Student: The target is SirA, the sporulation inhibitor of replication protein from Bacillaceae.

Target sequence: MRTFYVFLLQEEVAMHYFRRESFLYDLFLAYKTNHSDEHEYIEKQVKYITKSIPLQSIKSALEQTFSGKDHFHMNQNKCSLLLPDKKSRATLQAKEQAIVIKADGSVDADTAFFEVLRKYDKYFLAVDFDSKQYGWLRPIKKRNFV

Starting minibinder: QSALDDYDFGPADDPVSRRLRVAALSYKIAQMKSGRPASEDEIKAFEEAIEAGENGASEAEVRKLLLELLKVLFDR

Predicted structure:
């Protein structure tokens, strides 16, 4: 089972921490795992650096992309997809500050959801806490190179 | 850009280094929201936490040093 937490970053934050994503990873790890008296301040930090998930737009795109396919189901905050091989599956669930994607089998299942997300914003950061890996769904371009 | 997040915090998987990176990010967020640079007292508190980590302080000890600072940054 692969589990990804997908955060939508403010542009200024994404640009500042490009190639320094370990700062963002460490904050998001603390957000996921911290239940102490500092959690309130960690939550405020996450809220300051993230944007609201464009849930209605994402739901529309998911439906448009997958509704003509067998084994796609969607409710208010959760989508499920089973690939034709009957072994590869993924779920996407919107949470207050993140999208959670869980997948088994072929990476095509989770990739299908990532492709929809990357169309709607360039500052999605996907985090796999189990493998300690993270990456942007789209390449980050620096402005004012010249 | 805050000078505090330019410091070399050491290995990515070290718990003390992680705590210090979260603290450096906190200063950047406060700067972005307020438009002011870190104060001398805030810089001194962060440098004390760095020194404690370099001297072998535990993650819990470093977290305690930084928690009071986080309260000041977000309670203003």
């Amino acid at each position: 089972m692969r589990t990804f937490y997908v955060f939508l970053l403010q542009e200024e934050v994404a640009m500042h921490y490009f190639r320094r994503e370990s700062f963002l990873y460490d904050l998001f790890l603390a957000y996921k795992t911290n239940h102490s008296d500092e959690h309130e301040y960690i939550e405020k930090q996450v809220k300051y650096i993230t944007k609201s998930i464009p849930l209605q737009s994402i739901k529309s795109a998911l439906e448009q992309t997958f509704s003509g396919k067998d084994h796609f189901h969607m409710n208010q905050n959760k989508c499920s997809l089973l690939l034709p091989d009957k072994k590869s599956r993924a779920t996407l669930q919107a949470k207050e500050q993140a999208i959670v994607i869980k997948a088994d089998g072929s990476v095509d299942a989770d990739t299908a959801f990532f492709e929809v997300l990357r169309k709607y914003d360039k500052y999605f950061l996907a985090v796999d806490f189990d493998s300690k890996q993270y990456g942007w769904l789209r390449p980050i371009k620096k402005r004012n190179f010249v | 850009q805050s000078a505090l997040d330019d410091y070399d915090f050491g290995p990515a998987d070290d718990p003390v280094s992680r705590r210090l990176r979260v603290a450096a990010l906190s200063y950047k967020i406060a700067q972005m929201k307020s438009g002011r640079p870190a104060s001398e007292d805030e810089i001194k508190a962060f440098e004390e936490a760095i020194e404690a980590g370099e001297n072998g302080a535990s993650e819990a000890e470093v977290r305690k040093l930084l928690l009071e600072l986080l309260k000041v940054l977000f309670d203003r």

Tutor: All the structures and binding outcomes we discuss are computed predictions, not measurements.

Student: The first mutation is A12L, at a binder loop alanine that only grazes target Asp26. I need a binder at least as good as the starting one. Does this mutant clear that bar?

Tutor: No, it is predicted to fall far short. It has no reliable modelled pose, so the new contacts are unknown. The loop may lack room for leucine. The starting sequence remains our working design.

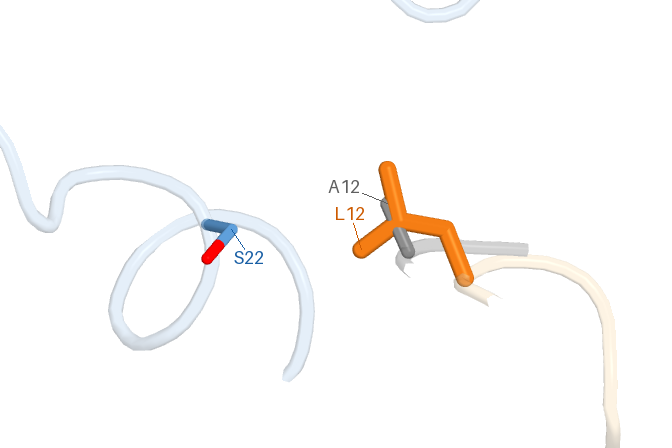
A12L near target Ser22, with the old side chain in gray, the new one in orange and the target's residues in blue. Each close-up shows one of several predicted models, with close polar atoms joined by dashes; the description keeps to bonds found in a majority of the models.

Student: Binder Gln1 rests on target His16, and binder Asp6 forms a salt bridge with target Arg20. Suppose Q1E and D6P were introduced. What would happen to binding?

Tutor: It would probably weaken. The mutant's placement is uncertain, but proline cannot keep the salt bridge and restricts the loop's backbone. The added charge at position 1 could also contribute.

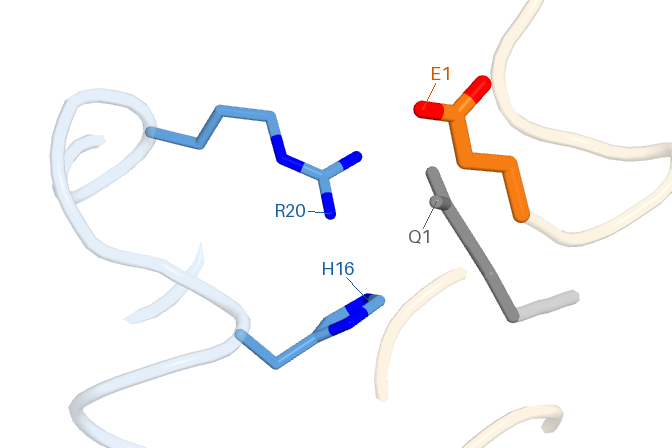
Q1E with target His16 and Arg20, the mutant overlaid on the working design's pose.

Student: Val22, in the binder's first helix, sits against target Asp26 and Leu27, while binder loop residue Asp75 has no steady partner. What happens to binding with V22Y and D75M?

Tutor: It probably deteriorates sharply, and no dependable pose emerges. Tyrosine may be too large for the space valine fills, though its effect cannot be separated from that of D75M.

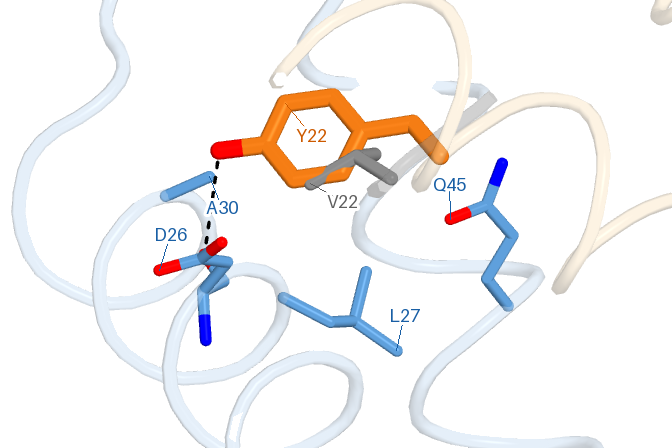
V22Y among target Asp26, Leu27, Ala30 and Gln45.

Student: Binder Phe9, in a loop, touches target Phe23, and Lys71, in the binder's third helix, lies against target Tyr41. Pick the word for binding with F9L and K71R: stronger or weaker?

Tutor: Much weaker, by prediction. Both mutations look conservative, yet the complex is no longer well defined. Leucine may be a poor substitute for one ring meeting another, or arginine's broader tip may fit badly.

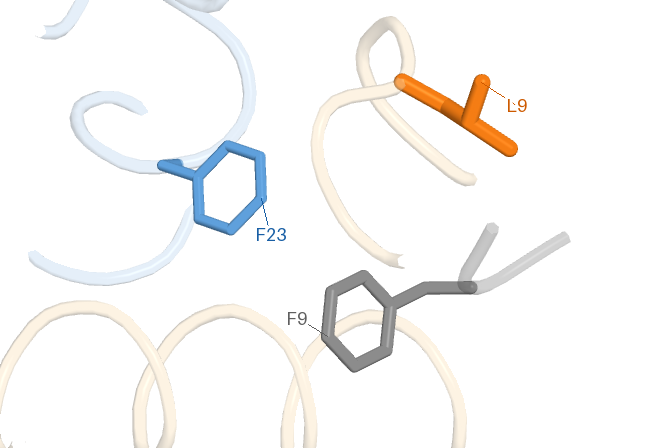
F9L beside target Phe23, superimposed on the working design's pose.

Student: Binder Arg18 and Arg21, in the first helix, both form salt bridges with target Asp26, and touch target Leu29 and Phe23 respectively. Does a mutant with R18Q and R21W at least match the working design?

Tutor: No, its predicted binding is far poorer. Its contacts cannot be trusted, but neither replacement is positive, so target Asp26 plausibly loses its charge partners.

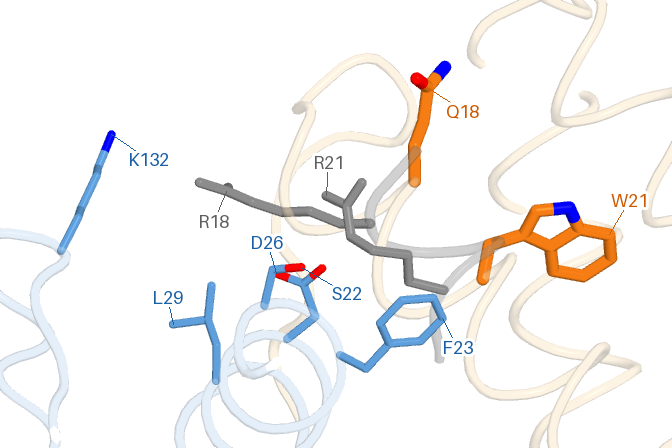
R18Q and R21W overlaid on the working design's pose, with target Phe23, Asp26, Leu29 and Lys132.

Student: Suppose R21Q and V22N were introduced, replacing the binder arginine paired with target Asp26 and the valine against target Leu27. What would binding do?

Tutor: It would probably weaken greatly, with no clear bound arrangement. A likely reading is that neutral, polar amides supply neither the charge that suits aspartate nor the greasy surface that suits leucine.

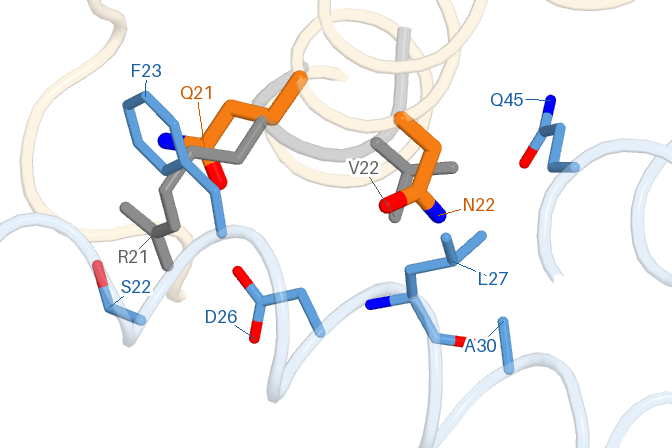
R21Q and V22N with target Ser22, Phe23, Asp26 and Leu27.

Student: Further along that helix, binder Ser26 hydrogen-bonds to target Gln45, and binder Met32 lies on target Glu12 and Val13. What happens when the binder carries S26H and M32R?

Tutor: Binding probably deteriorates a great deal. Without a trustworthy pose I can only suggest causes: histidine may crowd a spot suited to serine, and arginine brings a charge toward the target's nonpolar Val13.

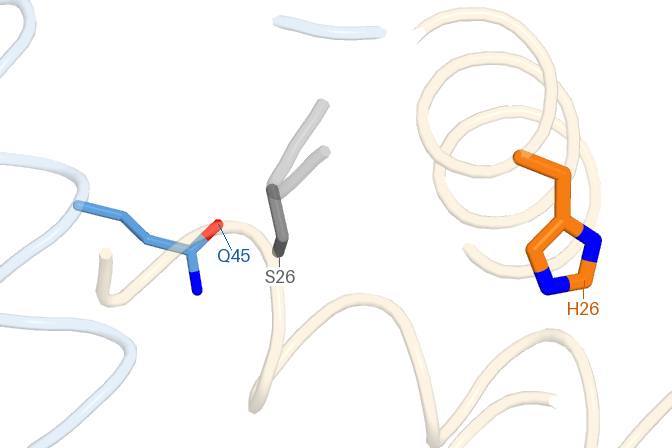
S26H beside target Gln45, placed on the working design's pose.

Student: M32Q changes that same methionine, and L70M changes a leucine in the binder's third helix that skims target Glu38, Tyr41 and Gln45. Together, stronger or weaker?

Tutor: Far weaker is the prediction, and the binder's position is unresolved. Glutamine is about as long as methionine but polar, so it may cover target Val13 poorly. This pair alone cannot tell us which mutation is responsible.

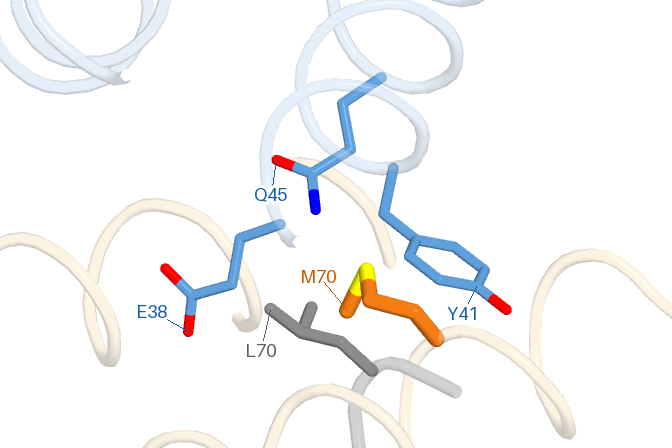
L70M with target Glu38, Tyr41 and Gln45.

Student: Then take L70M alone, at that lightly touching leucine. Is this mutant at least as good as the working design?

Tutor: Yes, it is predicted to surpass it, and becomes the working design. Binder Met70 only brushes target Tyr41, Ile42 and Gln45. Elsewhere, binder Asp13 gains a salt bridge with target Lys132, and binder Leu25 gains contact with target Phe23 and Leu24, so the benefit may come from a small shift in seating. It also points to M32Q as the damaging mutation in the previous pair.

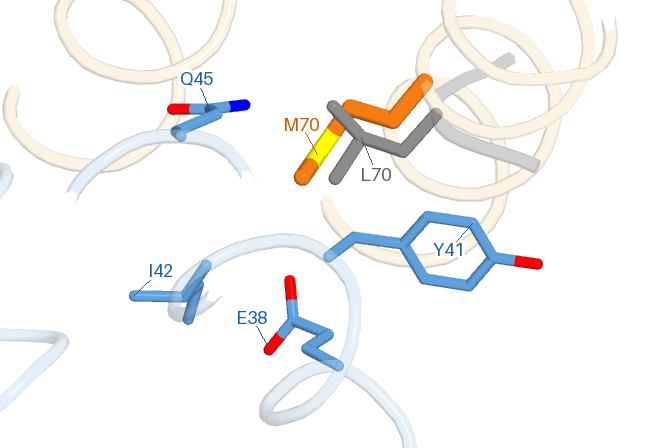
L70M with target Glu38, Tyr41, Ile42 and Gln45.

Student: Binder Arg21 still meets target Phe23 and Asp26, and binder Val22 meets target Asp26 and Leu27. Suppose we introduce R21P and V22A. What would happen?

Tutor: Binding would probably weaken severely. No credible pose is available, but proline removes the salt bridge and tends to disrupt a helix, while alanine fills less space than valine. Either could hurt.

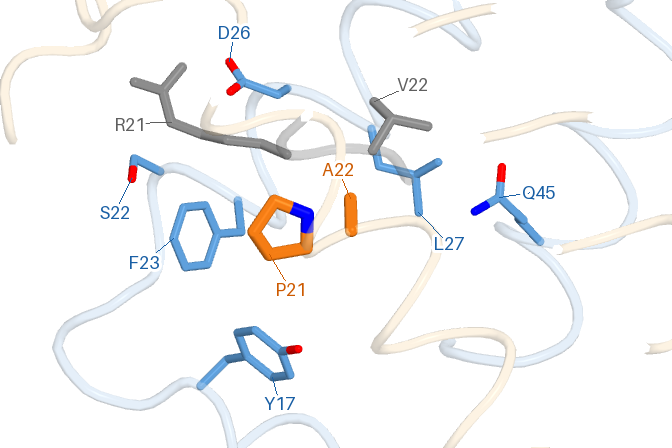
R21P and V22A with target Phe23, Asp26 and Leu27.

Student: Binder Ala12 grazes target Asp26, and Ile29, in the binder's first helix, nestles against target Gln45, Tyr48 and Ile49. What happens to binding with A12N and I29E?

Tutor: It probably drops steeply, and the new contacts are uncertain. I suspect the cost of burying a carboxylate against a largely hydrophobic patch, although the loop mutation may share the blame.

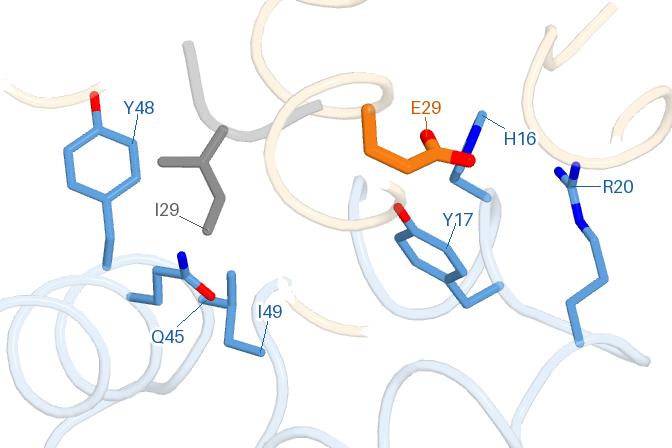
I29E laid over the working design's pose, with target residues including Gln45, Tyr48 and Ile49.

Student: Binder Arg18 pairs with target Asp26 and touches target Leu29, though it lies near the target's positive Lys132. Binder Phe74, in the third helix, contacts target Gln45. With R18H and F74M, stronger or weaker?

Tutor: Predicted to be much weaker, with no settled pose. Histidine is shorter than arginine and mostly neutral, and methionine lacks phenylalanine's flat face, so both helices may lose some grip.

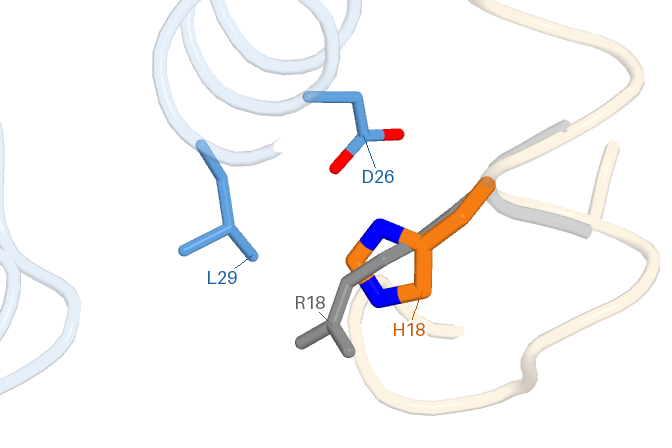
R18H beside target Asp26 and Leu29.

Student: D13N changes the binder loop aspartate that forms a salt bridge with target Lys132. Does this mutant clear the working design's bar?

Tutor: No, it is expected to miss by a wide margin. Binder Asn13 keeps only a glancing contact with that lysine. Since asparagine has nearly the shape of aspartate, this lone mutation suggests that the negative charge matters here.

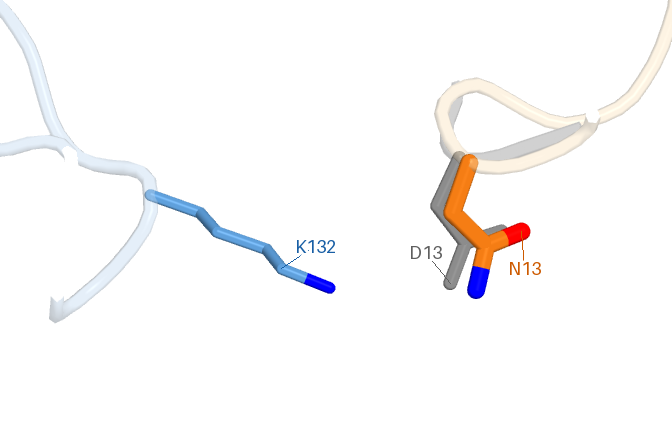
D13N beside target Lys132.

Student: Leu25, in the binder's first helix, sits among target Tyr17, Phe23, Leu24 and Leu27, and binder Ile29 meets target Gln45, Tyr48 and Ile49. Suppose L25K and I29V were introduced. How would binding respond?

Tutor: It would probably become far weaker. The bound geometry is unclear, but lysine would put a charge into a hydrophobic cluster, and the smaller valine could leave a gap.

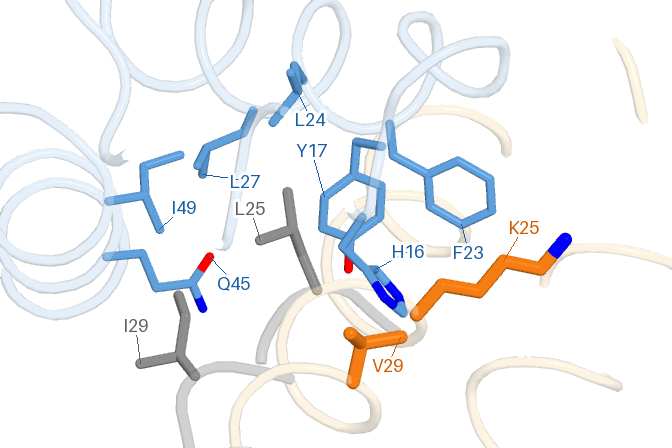
L25K and I29V superimposed on the working design's pose, with target Tyr17, Phe23, Leu24, Leu27 and Ile49.

Student: L25I changes that same leucine in the cluster, and L4I changes a binder loop residue with no lasting target contact. What happens when the binder carries both?

Tutor: Binding probably improves greatly, and both join Met70 in the working design. Binder Ile25 touches target Tyr17, Phe23 and Leu27, while binder Ile4 still has no steady partner. Isoleucine keeps position 25 hydrophobic and its branching may fit better, but the contacts do not explain so large a gain, and neither mutation appears alone.

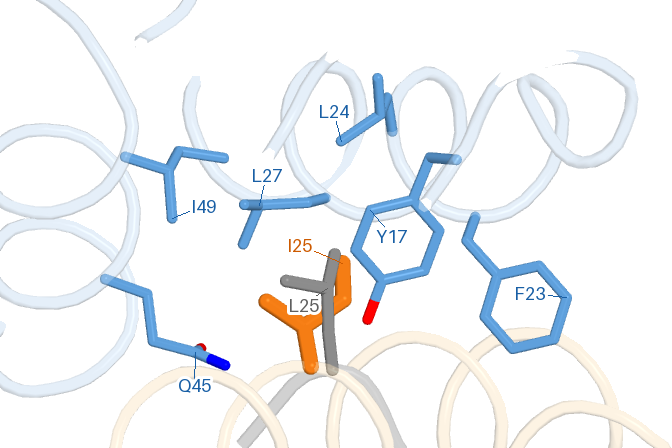
L25I among target Tyr17, Phe23, Leu24 and Leu27.

Student: Binder Lys28, in the first helix, now lies along target His16 and Tyr17 and forms a salt bridge with target Glu12. Binder Ala12 still skims target Asp26. With A12K and K28W, stronger or weaker?

Tutor: Much weaker in the prediction, which yields no reliable complex. Tryptophan gives up the salt bridge and adds bulk. Then again, each mutant so far that enlarges binder Ala12 fares badly, so the loop may be involved too.

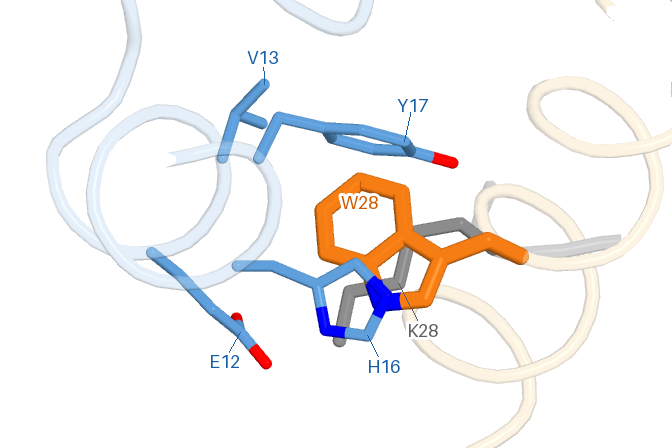
K28W with target Glu12, Val13, His16 and Tyr17.

Student: Binder Phe9 and Arg21 both lean on target Phe23, and the arginine also pairs with target Asp26. Does a mutant with F9M and R21Q hold level with the working design?

Tutor: No, its computed binding falls far below, and its pose is in doubt. Losing the ring and the charge together may loosen this patch. That fits the earlier mutants at both positions, though none isolates either one.

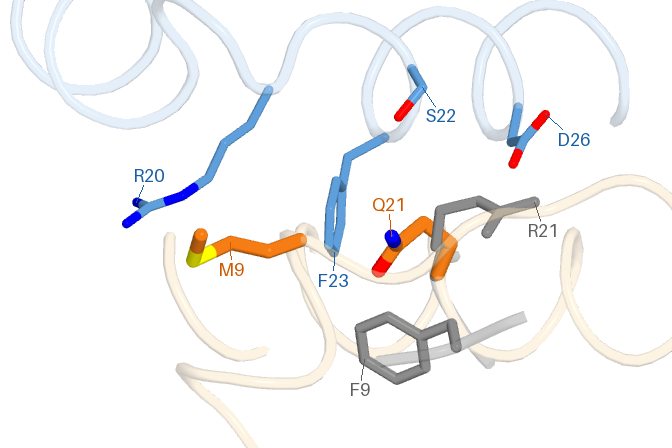
F9M and R21Q overlaid on the working design's pose, with target Arg20, Ser22, Phe23 and Asp26.

Student: Binder Ile4 has no steady contact, and binder Met70 now rests on target Tyr41. Suppose I4E and M70L were introduced. What would happen to binding?

Tutor: It would likely improve, and this becomes the working design. Binder Glu4 hydrogen-bonds to target His16 and Tyr17 and lies against target Tyr17, Arg20 and Phe23. The restored binder Leu70 meets target Glu38 and Tyr41, and binder Arg63 gains a hydrogen bond to target Ser36. In exchange, binder Asp5 loses its hydrogen bond to target His16 and its packing against target Arg20, and binder Arg18 loses its salt bridge with target Asp26.

Glutamate plausibly anchors the loop by reaching hydrogen-bond donors next to a positive arginine, though the credit cannot be divided. Methionine's earlier advantage at position 70 may depend on context, or may simply be outweighed here.

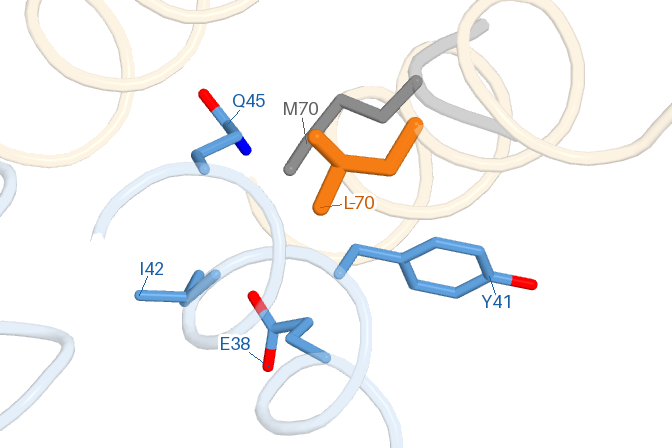
M70L with target Glu38, Tyr41, Ile42 and Gln45.

Student: E4F replaces that hydrogen-bonding glutamate, and L67N replaces a leucine in the binder's third helix that contacts target Asp37, Glu38 and Tyr41. What happens to binding with both?

Tutor: It probably deteriorates sharply, so neither is kept. Binder Phe4 only grazes target Phe23, and binder Asn67 scarcely reaches target Glu38. Binder Asp5 picks up hydrogen bonds to target His16 and Tyr17 but loses its salt bridge with target Arg20, while binder Arg63 loses its hydrogen bond to target Ser36 and its salt bridge with target Glu38. Both the loop and the third helix seem to loosen.

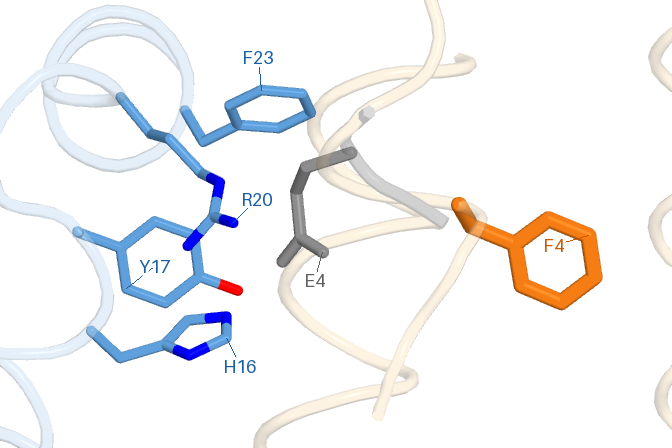
E4F with target His16, Tyr17, Arg20 and Phe23.

Student: Which design is best overall?

Tutor: The one produced by I4E and M70L. It differs from the start only by L4E and L25I, yet is predicted to bind far better, with a confidently modelled interface.

Final sequence: QSAEDDYDFGPADDPVSRRLRVAAISYKIAQMKSGRPASEDEIKAFEEAIEAGENGASEAEVRKLLLELLKVLFDR

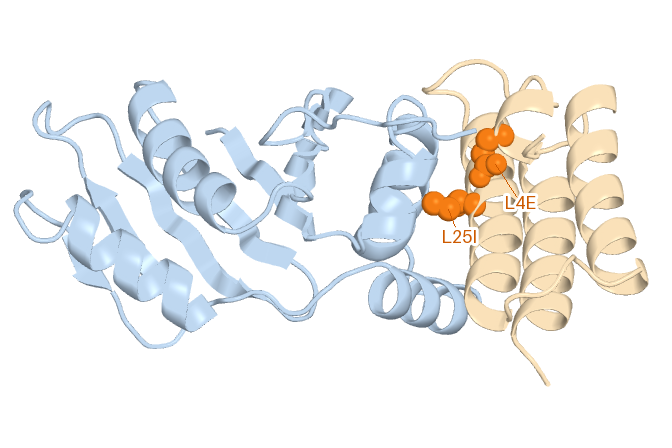
The whole final complex, with the target in pale blue, the binder in pale orange and the side chains that differ from the start as orange spheres.

Student: So what does this target want from a binder?

Tutor: The predictions favor a closely fitted hydrophobic face on the binder's first helix: Val22 against target Leu27, Ile25 among target Tyr17, Phe23, Leu24 and Leu27, Ile29 against target Tyr48 and Ile49, and Met32 over target Val13. Binder Phe9 adds a ring against target Phe23, while binder Leu67, Leu70 and Phe74 gather around target Tyr41.

Around that core, they favor complementary polar groups. Acidic binder residues suit position 4 near target His16 and Tyr17, position 5 near target Arg20, and position 13 near target Lys132. Binder Arg21 pairs with target Asp26, binder Arg19 and Arg63 with target Glu38, and the binder's small Ser26 hydrogen-bonds to target Gln45.

They disfavor charged or polar side chains on the hydrophobic face, extra bulk at binder positions 12, 22 and 26, proline in the first helix, and neutralizing binder Asp13 or Arg21. The warnings for binder positions 12, 13 and 32 have the most direct support, since the others rest on paired mutations.